The target is a four helix bundle protein from Luteitalea.

Target sequence: MDIKSFRDLDVWRTSMDLARRVYTATSRLPWPHRNEIGAQMRRASVSAPSNLAEGFRQGSLRAYTRHVRIAAGSMAELETQAQLATDLTLWPPEDGAEVKDLAVRTSQMLTALALSLEARSELRRRPR

Starting minibinder sequence: SDDDDDDDEFISESELAEEIKQAVKDFLKKLPKKAEDNPDDEEFQKLYITLSPAANLILKSLQ

The predicted pose of the binder on its target:
């Protein structure tokens, strides 16, 4: 039995790493963007590992699956915000690409996880 | 309205981890067959290429 906590999952670890990198990158945004779109990006980045931890502790597969979906949604928000900051030339394009690439990889893990869990829940719930 | 499925009951964190492991294993088992069966479905082929490595990373952390 190798998994005992949400901390043991690569998806949580990857989302924590993403959040750390978003904090570093957004700290370099010029004012006022650091305190506006930068704050939104930081909030979205923290939301993913927070939801994974919360869902893991709620004691049901359905609750965990719901939180995984919320985490995936936060990654879509972050991807959009990072793209916008790059389009508006608010930060160096390499910072935007790094954040976006890691958010995409995190989103792929969350999507694979959500689809896996939903398929398992649907199989157990199918009346026909 | 009322949710009365089988995950209304509390499960332990170790039980949830086992459910996650099994869900990801089942997902990975189905993907190659669906990709072989649907060679012209561009959306599914993109999904397979994208999600198979991601799912394998999750499974690796679960053992």
């Amino acid at each position: 039995m190798d998994i005992k906590s949400f901390r043991d999952l690569d998806v949580w670890r990857t989302s924590m790493d993403l959040a750390r990198r978003v904090y570093t990158a957004t700290s370099r945004l010029p004012w006022p963007h650091r305190n506006e779109i930068g704050a939104q990006m930081r909030r979205a980045s923290v939301s993913a590992p927070s939801n994974l931890a919360e869902g893991f502790r709620q004691g049901s597969l359905r609750a965990y699956t719901r939180h995984v979906r919320i985490a995936a949604g936060s990654m879509a928000e972050l991807e959009t915000q990072a793209q916008l900051a790059t389009d508006l030339t608010l930060w160096p394009p390499e910072d935007g690409a790094e954040v976006k690439d890691l958010a995409v990889r995190t989103s792929q893990m969350l999507t694979a996880l959500a689809l896996s869990l939903e398929a398992r829940s649907e199989l157990r719930r199918r009346p026909r | 309205s009322d949710d009365d499925d089988d995950d209304d009951e509390f499960i332990s964190e170790s039980e949830l981890a086992e459910e996650i492991k099994q869900a990801v294993k089942d997902f990975l088992k189905k993907l190659p067959k669906k990709a072989e069966d649907n060679p012209d479905d561009e959306e599914f082929q993109k999904l397979y290429i994208t999600l198979s490595p991601a799912a394998n990373l999750i499974l690796k952390s679960l053992q």

All structures and binding changes described here are computer predictions, not laboratory measurements.

The first mutant carries Ser14Asn, and predicted binding is essentially unchanged. Ser14, in the binder's first helix, has no steady contact with the target, and the longer asparagine only grazes target Ile3 and Lys4. The starting design remains the running best.

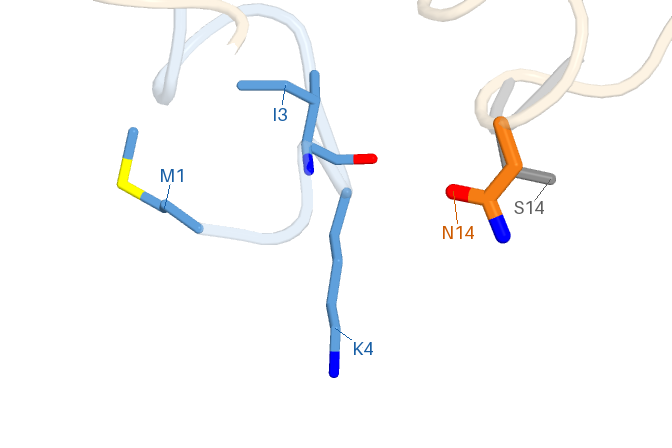
Ser14Asn near target Met1, Ile3 and Lys4, with the old side chain in gray, the new one in orange and target residues in blue. Only one of the repeated predictions is pictured each time, with dashes for its possible hydrogen bonds; the text follows the consensus of the predictions, so the two can differ.

Asp3Glu, Asp7Glu and Phe27Tyr together reduce predicted binding and are dropped. In the binder's N-terminal loop, position 3 has no steady contact either way, while Glu7 loses the packing and salt bridge that Asp7 makes with target Arg62. In the first helix, Tyr27 stays against target Leu115 and Ser116 but leaves Ala112. This mutant cannot show which loss matters.

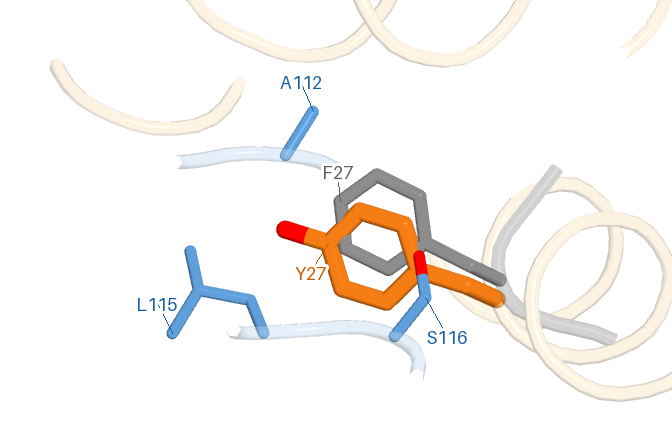
Phe27Tyr beside target Ala112, Leu115 and Ser116.

With Glu13Pro, predicted binding improves. Binder Glu13 lies against target Phe56 and Arg57 and forms a salt bridge with the arginine. Proline gives up Arg57, keeps Phe56 and adds target Lys4, while binder Ser61 loses its packing against target Leu9 and its hydrogen bond to the Asp10 backbone. Position 13 is near the start of the first helix, where proline often fits well, so a rigid nonpolar ring may be worth more here than the charge pair. This mutant becomes the running best.

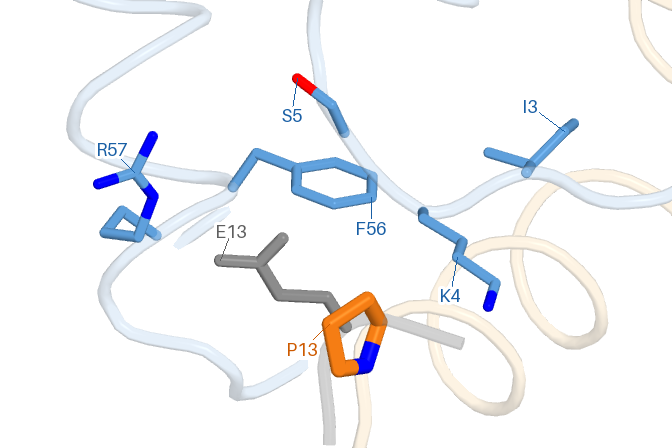
Glu13Pro with target Lys4, Phe56 and Arg57.

The next mutant combines Asp7Leu, Leu51Met and Ala54Leu, and predicted binding is greatly reduced. Binder Leu7 gains backbone hydrogen bonds with target Leu61 and Arg62. In the second helix, however, Met51 trades target Gln108 for Leu115, and Leu54 keeps target Gln108 but loses Met109. Binder Leu16 also parts from target Leu61. Longer side chains may unseat the second helix, though no single edit can be blamed. None is kept.

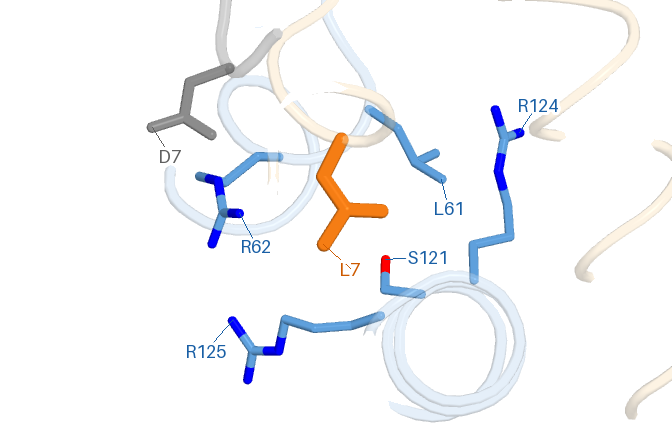
Asp7Leu near target Leu61, Arg62 and Ser121, with the old binder laid onto the new pose.

Glu9Asp, Ala23Asp and Leu62Ala sharply reduce predicted binding and are discarded. The mutant cannot be placed reliably on the target, so only the old contacts offer clues. Binder Glu9, in the loop, just brushes the target. Ala23, in the first helix, nestles against target Ser116, Leu117 and Arg120, and Leu62, in the second, covers target Ile3 and Leu9. Burying a charge at 23 or removing hydrophobic bulk at 62 could each be costly.

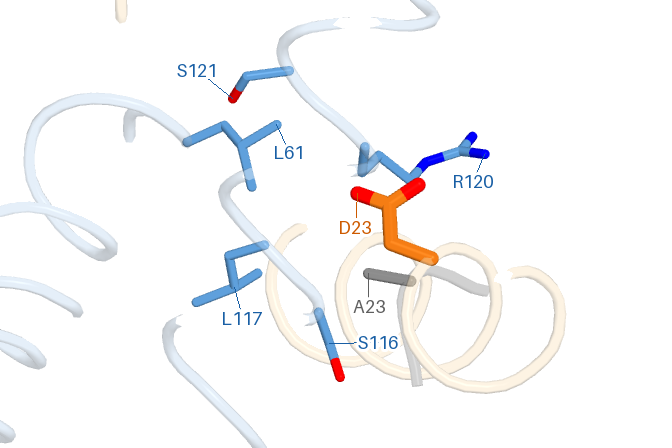
Ala23Asp among target Ser116, Leu117 and Arg120, with the mutant laid onto the earlier design's pose.

Leu16Phe, on its own, greatly reduces predicted binding. From the binder's first helix, Leu16 fits against a hydrophobic patch formed by target Phe56, Leu61 and Tyr64. With phenylalanine, no dependable bound structure emerges. The ring is also hydrophobic, so its size or shape is the likely problem, and leucine stays.

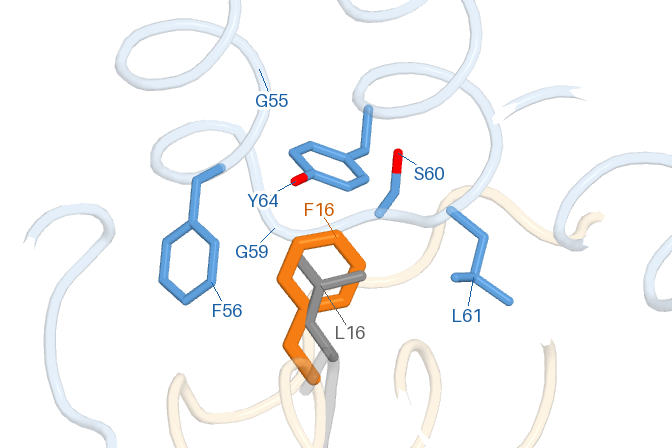
Leu16Phe with target Phe56, Leu61 and Tyr64.

When Phe10Asn, Glu19Tyr and Phe27Ser are made together, predicted binding falls steeply, and the binder's placement becomes uncertain. In the running best, Phe10 rests on target Gly59, Glu19 forms salt bridges with target Arg120 and Arg124, and Phe27 lies on target Leu115 and Ser116. Losing two contacting rings and a complementary charge plausibly explains the result, but their shares are unknown. The edits are set aside.

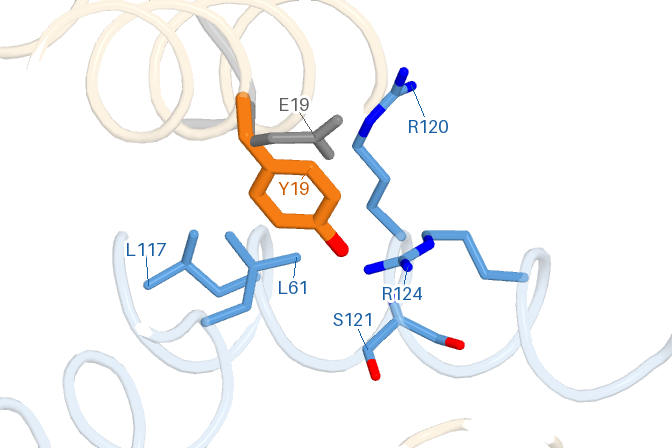
Glu19Tyr near target Leu117, Arg120 and Arg124.

Tried alone, Phe27Tyr reduces predicted binding, so phenylalanine is retained. Both rings touch target Leu115 and Ser116, and the contacts do not explain the difference. The added hydroxyl may be poorly accommodated, which could also have contributed to the earlier result with Asp3Glu and Asp7Glu.

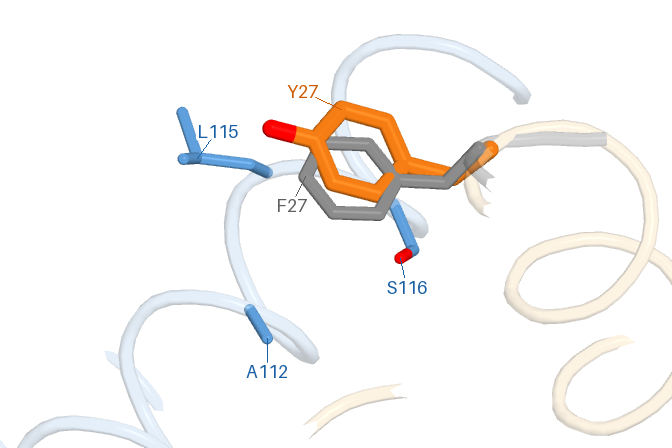
Phe27Tyr with target Ala112, Leu115 and Ser116.

Asp7Glu by itself leaves predicted binding about the same and is not adopted. Binder Asp7 leans on target Arg62, whereas glutamate, with the same charge and one more carbon, only skims target Ser60 and Arg62. That packing appears to contribute little.

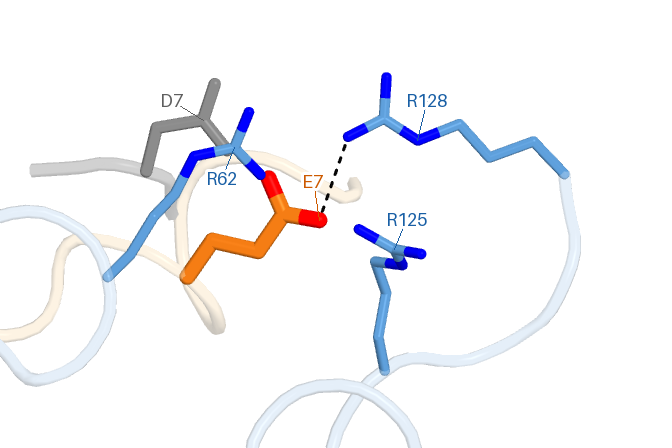
Asp7Glu with target Arg62, Arg125 and Arg128.

Asp7Arg reverses the charge, with no appreciable change in predicted binding. Binder Arg7 makes only glancing contact with target Arg62, Ser121 and Arg125. A positive charge among arginines might be expected to hurt, but a flexible loop can probably keep it at a distance. The running best stands.

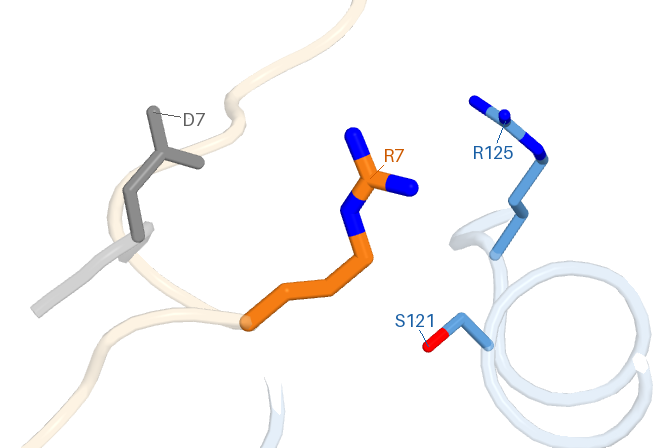
Asp7Arg near target Ser121 and Arg125, with the old binder laid onto the new pose.

After Asp7Pro, predicted binding is again practically unchanged. Proline lets go of target Arg62 and finds no steady partner. Asp7 stays, although this binder position seems to need no particular chemistry.

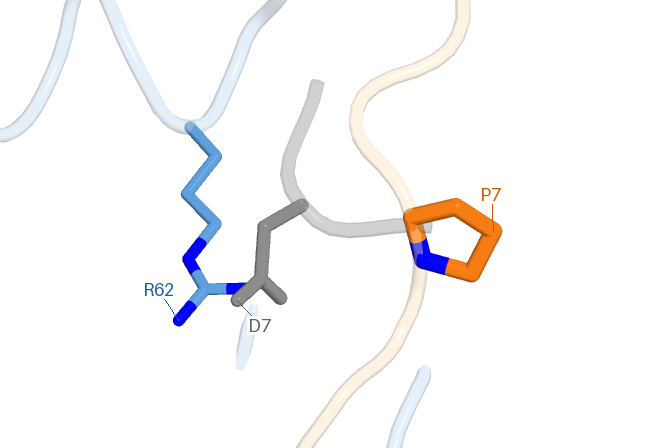
Asp7Pro with target Arg62.

Leu51Phe brings a large reduction in predicted binding and is rejected. Binder Leu51 spans target Gln108, Thr111 and Ala112, but phenylalanine keeps only Ala112, and binder Ala54 loses Gln108 as well. New contacts, from binder Leu47 to target Leu115 and from binder Ser61 to the target Asp10 backbone, do not compensate. The broad ring probably prevents the second helix from lying snugly along the target helix.

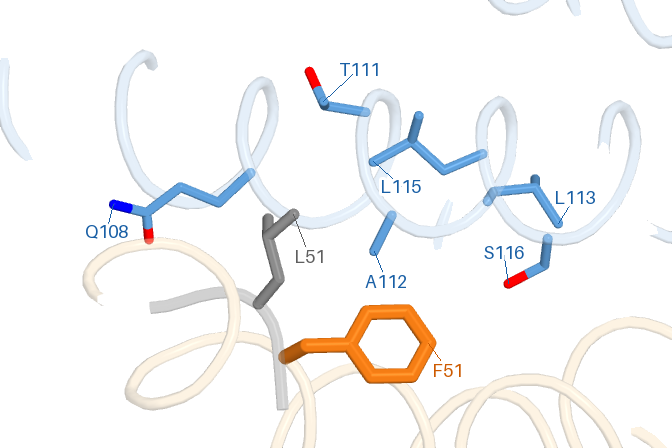
Leu51Phe beside target Gln108, Thr111 and Ala112.

In the mutant with Glu9Trp, Ile11Lys and Ile20Gln, predicted binding is strongly reduced, and no trustworthy complex is modelled. In the running best, Glu9 is peripheral, Ile11 makes a backbone hydrogen bond with target Gly59, and Ile20 joins Leu16 against target Phe56 and Tyr64. A polar amide on that aromatic patch is a reasonable suspect, but the two loop edits may also matter. All three are dropped.

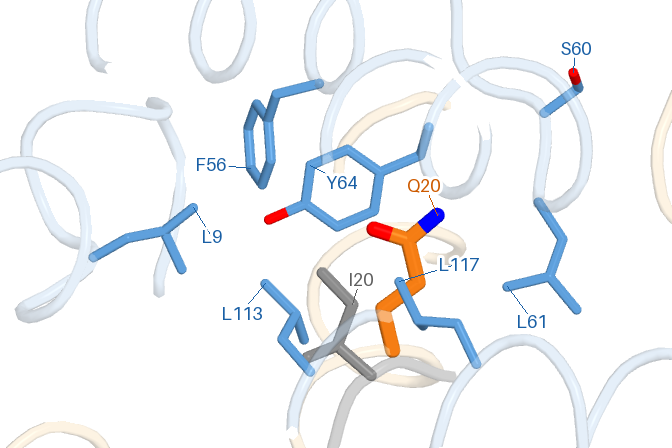
Ile20Gln among target Phe56, Tyr64, Leu113 and Leu117.

Leu57Tyr makes little difference to predicted binding. Leu57, in the binder's second helix, hardly reaches target Asp10. Tyrosine rests against both Asp10 and Met109 of the target, and binder Ile58 picks up target Val11. The extra contact brings no clear benefit, so the edit is not kept.

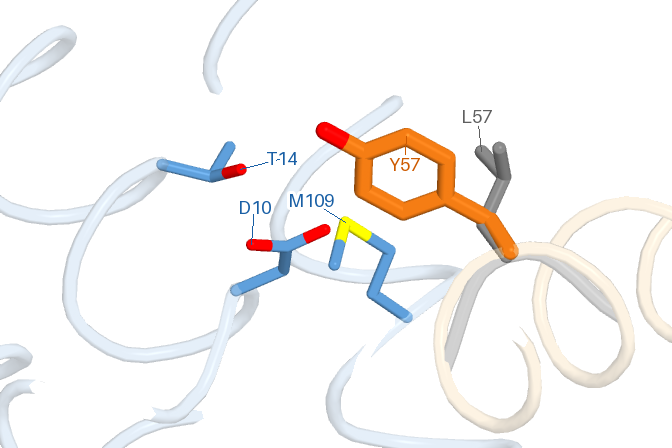
Leu57Tyr with target Asp10, Thr14 and Met109.

With Leu57Phe, predicted binding also holds about level. The ring meets target Asp10 and Met109, and binder Ile58 again reaches target Val11. An aromatic side chain seems tolerated here with or without a hydroxyl, and the running best still carries only Glu13Pro.

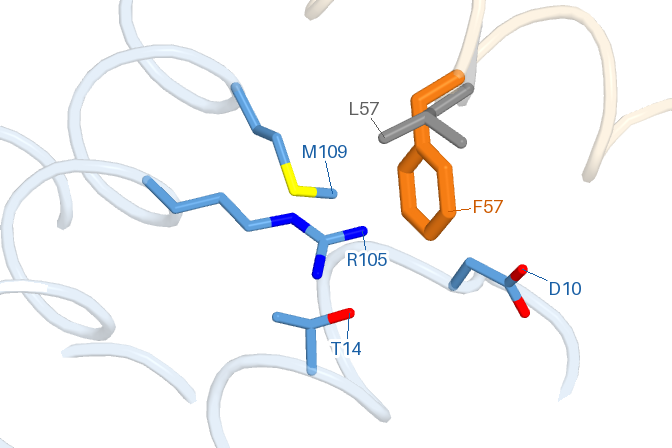
Leu57Phe with target Asp10, Arg105 and Met109.

Combining Asp4Ile, Ser14Asn and Leu57Gln improves predicted binding. Binder position 4, in the loop, has no steady contact before or after. Asn14 hydrogen bonds to the backbone of target Ile3, a residue that serine only brushes. Gln57 hydrogen bonds to target Asp10 and lies against Met109, while binder Ser61 regains target Leu9 and its bond to the Asp10 backbone. The added hydrogen bonds are a plausible cause, but no edit can be credited alone, and Ser14Asn made little difference in the starting design. All three join Glu13Pro in the running best.

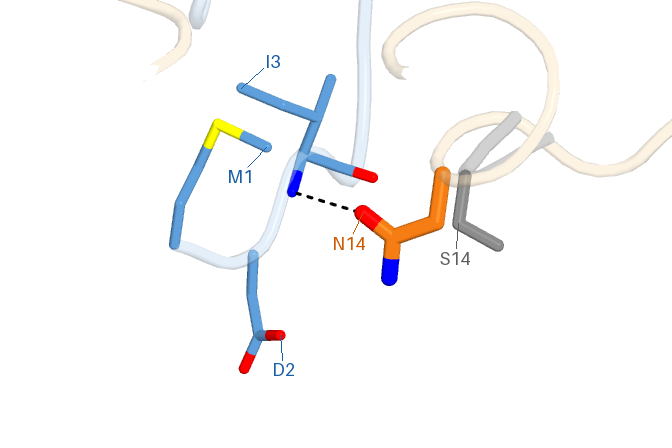
Ser14Asn with target Met1, Asp2 and Ile3.

Pro13Glu, Asn14Ala and Ala55Gly reduce predicted binding by a wide margin. Binder Glu13 recovers the salt bridge with target Arg57 but loses Lys4, and Ala14 lacks the hydrogen bond to target Ile3. Binder position 55 only grazes target Ala112 either way, though glycine may weaken the second helix. Binder Phe10, Phe27 and Leu51 also lose target Gln58, Ala112 and Gln108, respectively, suggesting a general loosening. The edits are not carried forward.

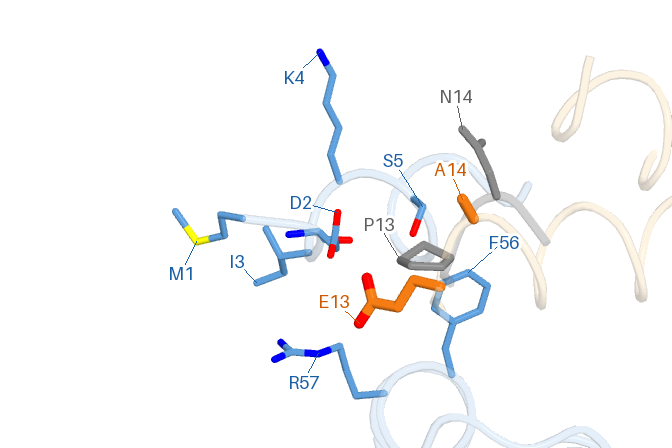
Pro13Glu and Asn14Ala with target Ile3, Lys4, Phe56 and Arg57.

A mutant with Asp7Pro, Gln22Leu and Leu47Met shows nearly unchanged predicted binding. In the running best, Asp7 now has a hydrogen bond to target Ser121 and a salt bridge with Arg124. Proline loses both but retains backbone hydrogen bonding with target Leu61 and Arg62. In the first helix, Leu22 touches target Arg120 as glutamine does, and in the second, position 47 still has no steady partner. Salt bridges from binder Asp5 to target Arg62 and from binder Asp26 to target Arg120 also vanish, suggesting that these charge pairs count for little. The running best is not replaced.

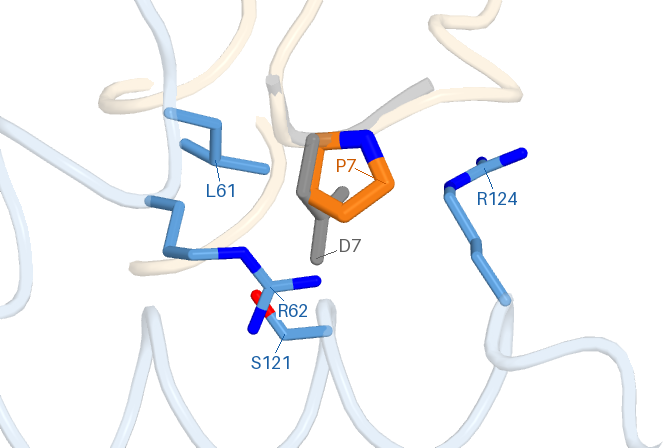
Asp7Pro with target Leu61, Arg62, Ser121 and Arg124.

The best design overall carries Asp4Ile, Glu13Pro, Ser14Asn and Leu57Gln. Its predicted binding is greatly improved over the start, and its interface is modelled with confidence.

Final sequence: SDDIDDDDEFISPNELAEEIKQAVKDFLKKLPKKAEDNPDDEEFQKLYITLSPAANQILKSLQ

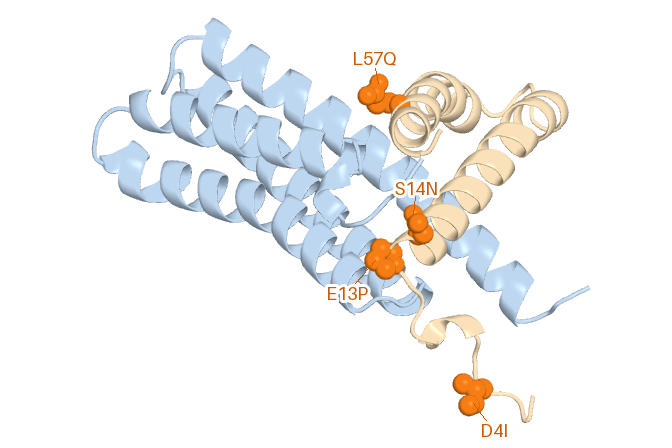
The final complex, with the target in pale blue, the binder in pale orange and the side chains that differ from the start as orange spheres.

Against this target, the predictions favor a closely fitted hydrophobic face on two helices. The binder's first helix places Leu16 and Ile20 on target Phe56 and Tyr64, small Ala23 against target Ser116 and Leu117, and Phe27 on target Leu115. The second lays Leu51, Ala54 and Ile58 along the target helix from Gln108 to Leu113, with Leu62 on target Ile3 and Leu9.

Around that face, the favored binder has proline at 13 and amides at 14 and 57 that hydrogen bond to target Ile3 and Asp10, although the amides improve the prediction only as part of a combined mutant. It also retains acidic Glu19 opposite target Arg120 and Arg124. Binder position 7 accepts varied side chains, however well connected it looks.

The predictions argue against phenylalanine in place of binder Leu16 or Leu51, and against tyrosine at 27. With less certainty, because these edits come in groups, they also disfavor polar or charged residues at 20, 23 and 27, more bulk at 54, glycine at 55 and a smaller side chain at 62.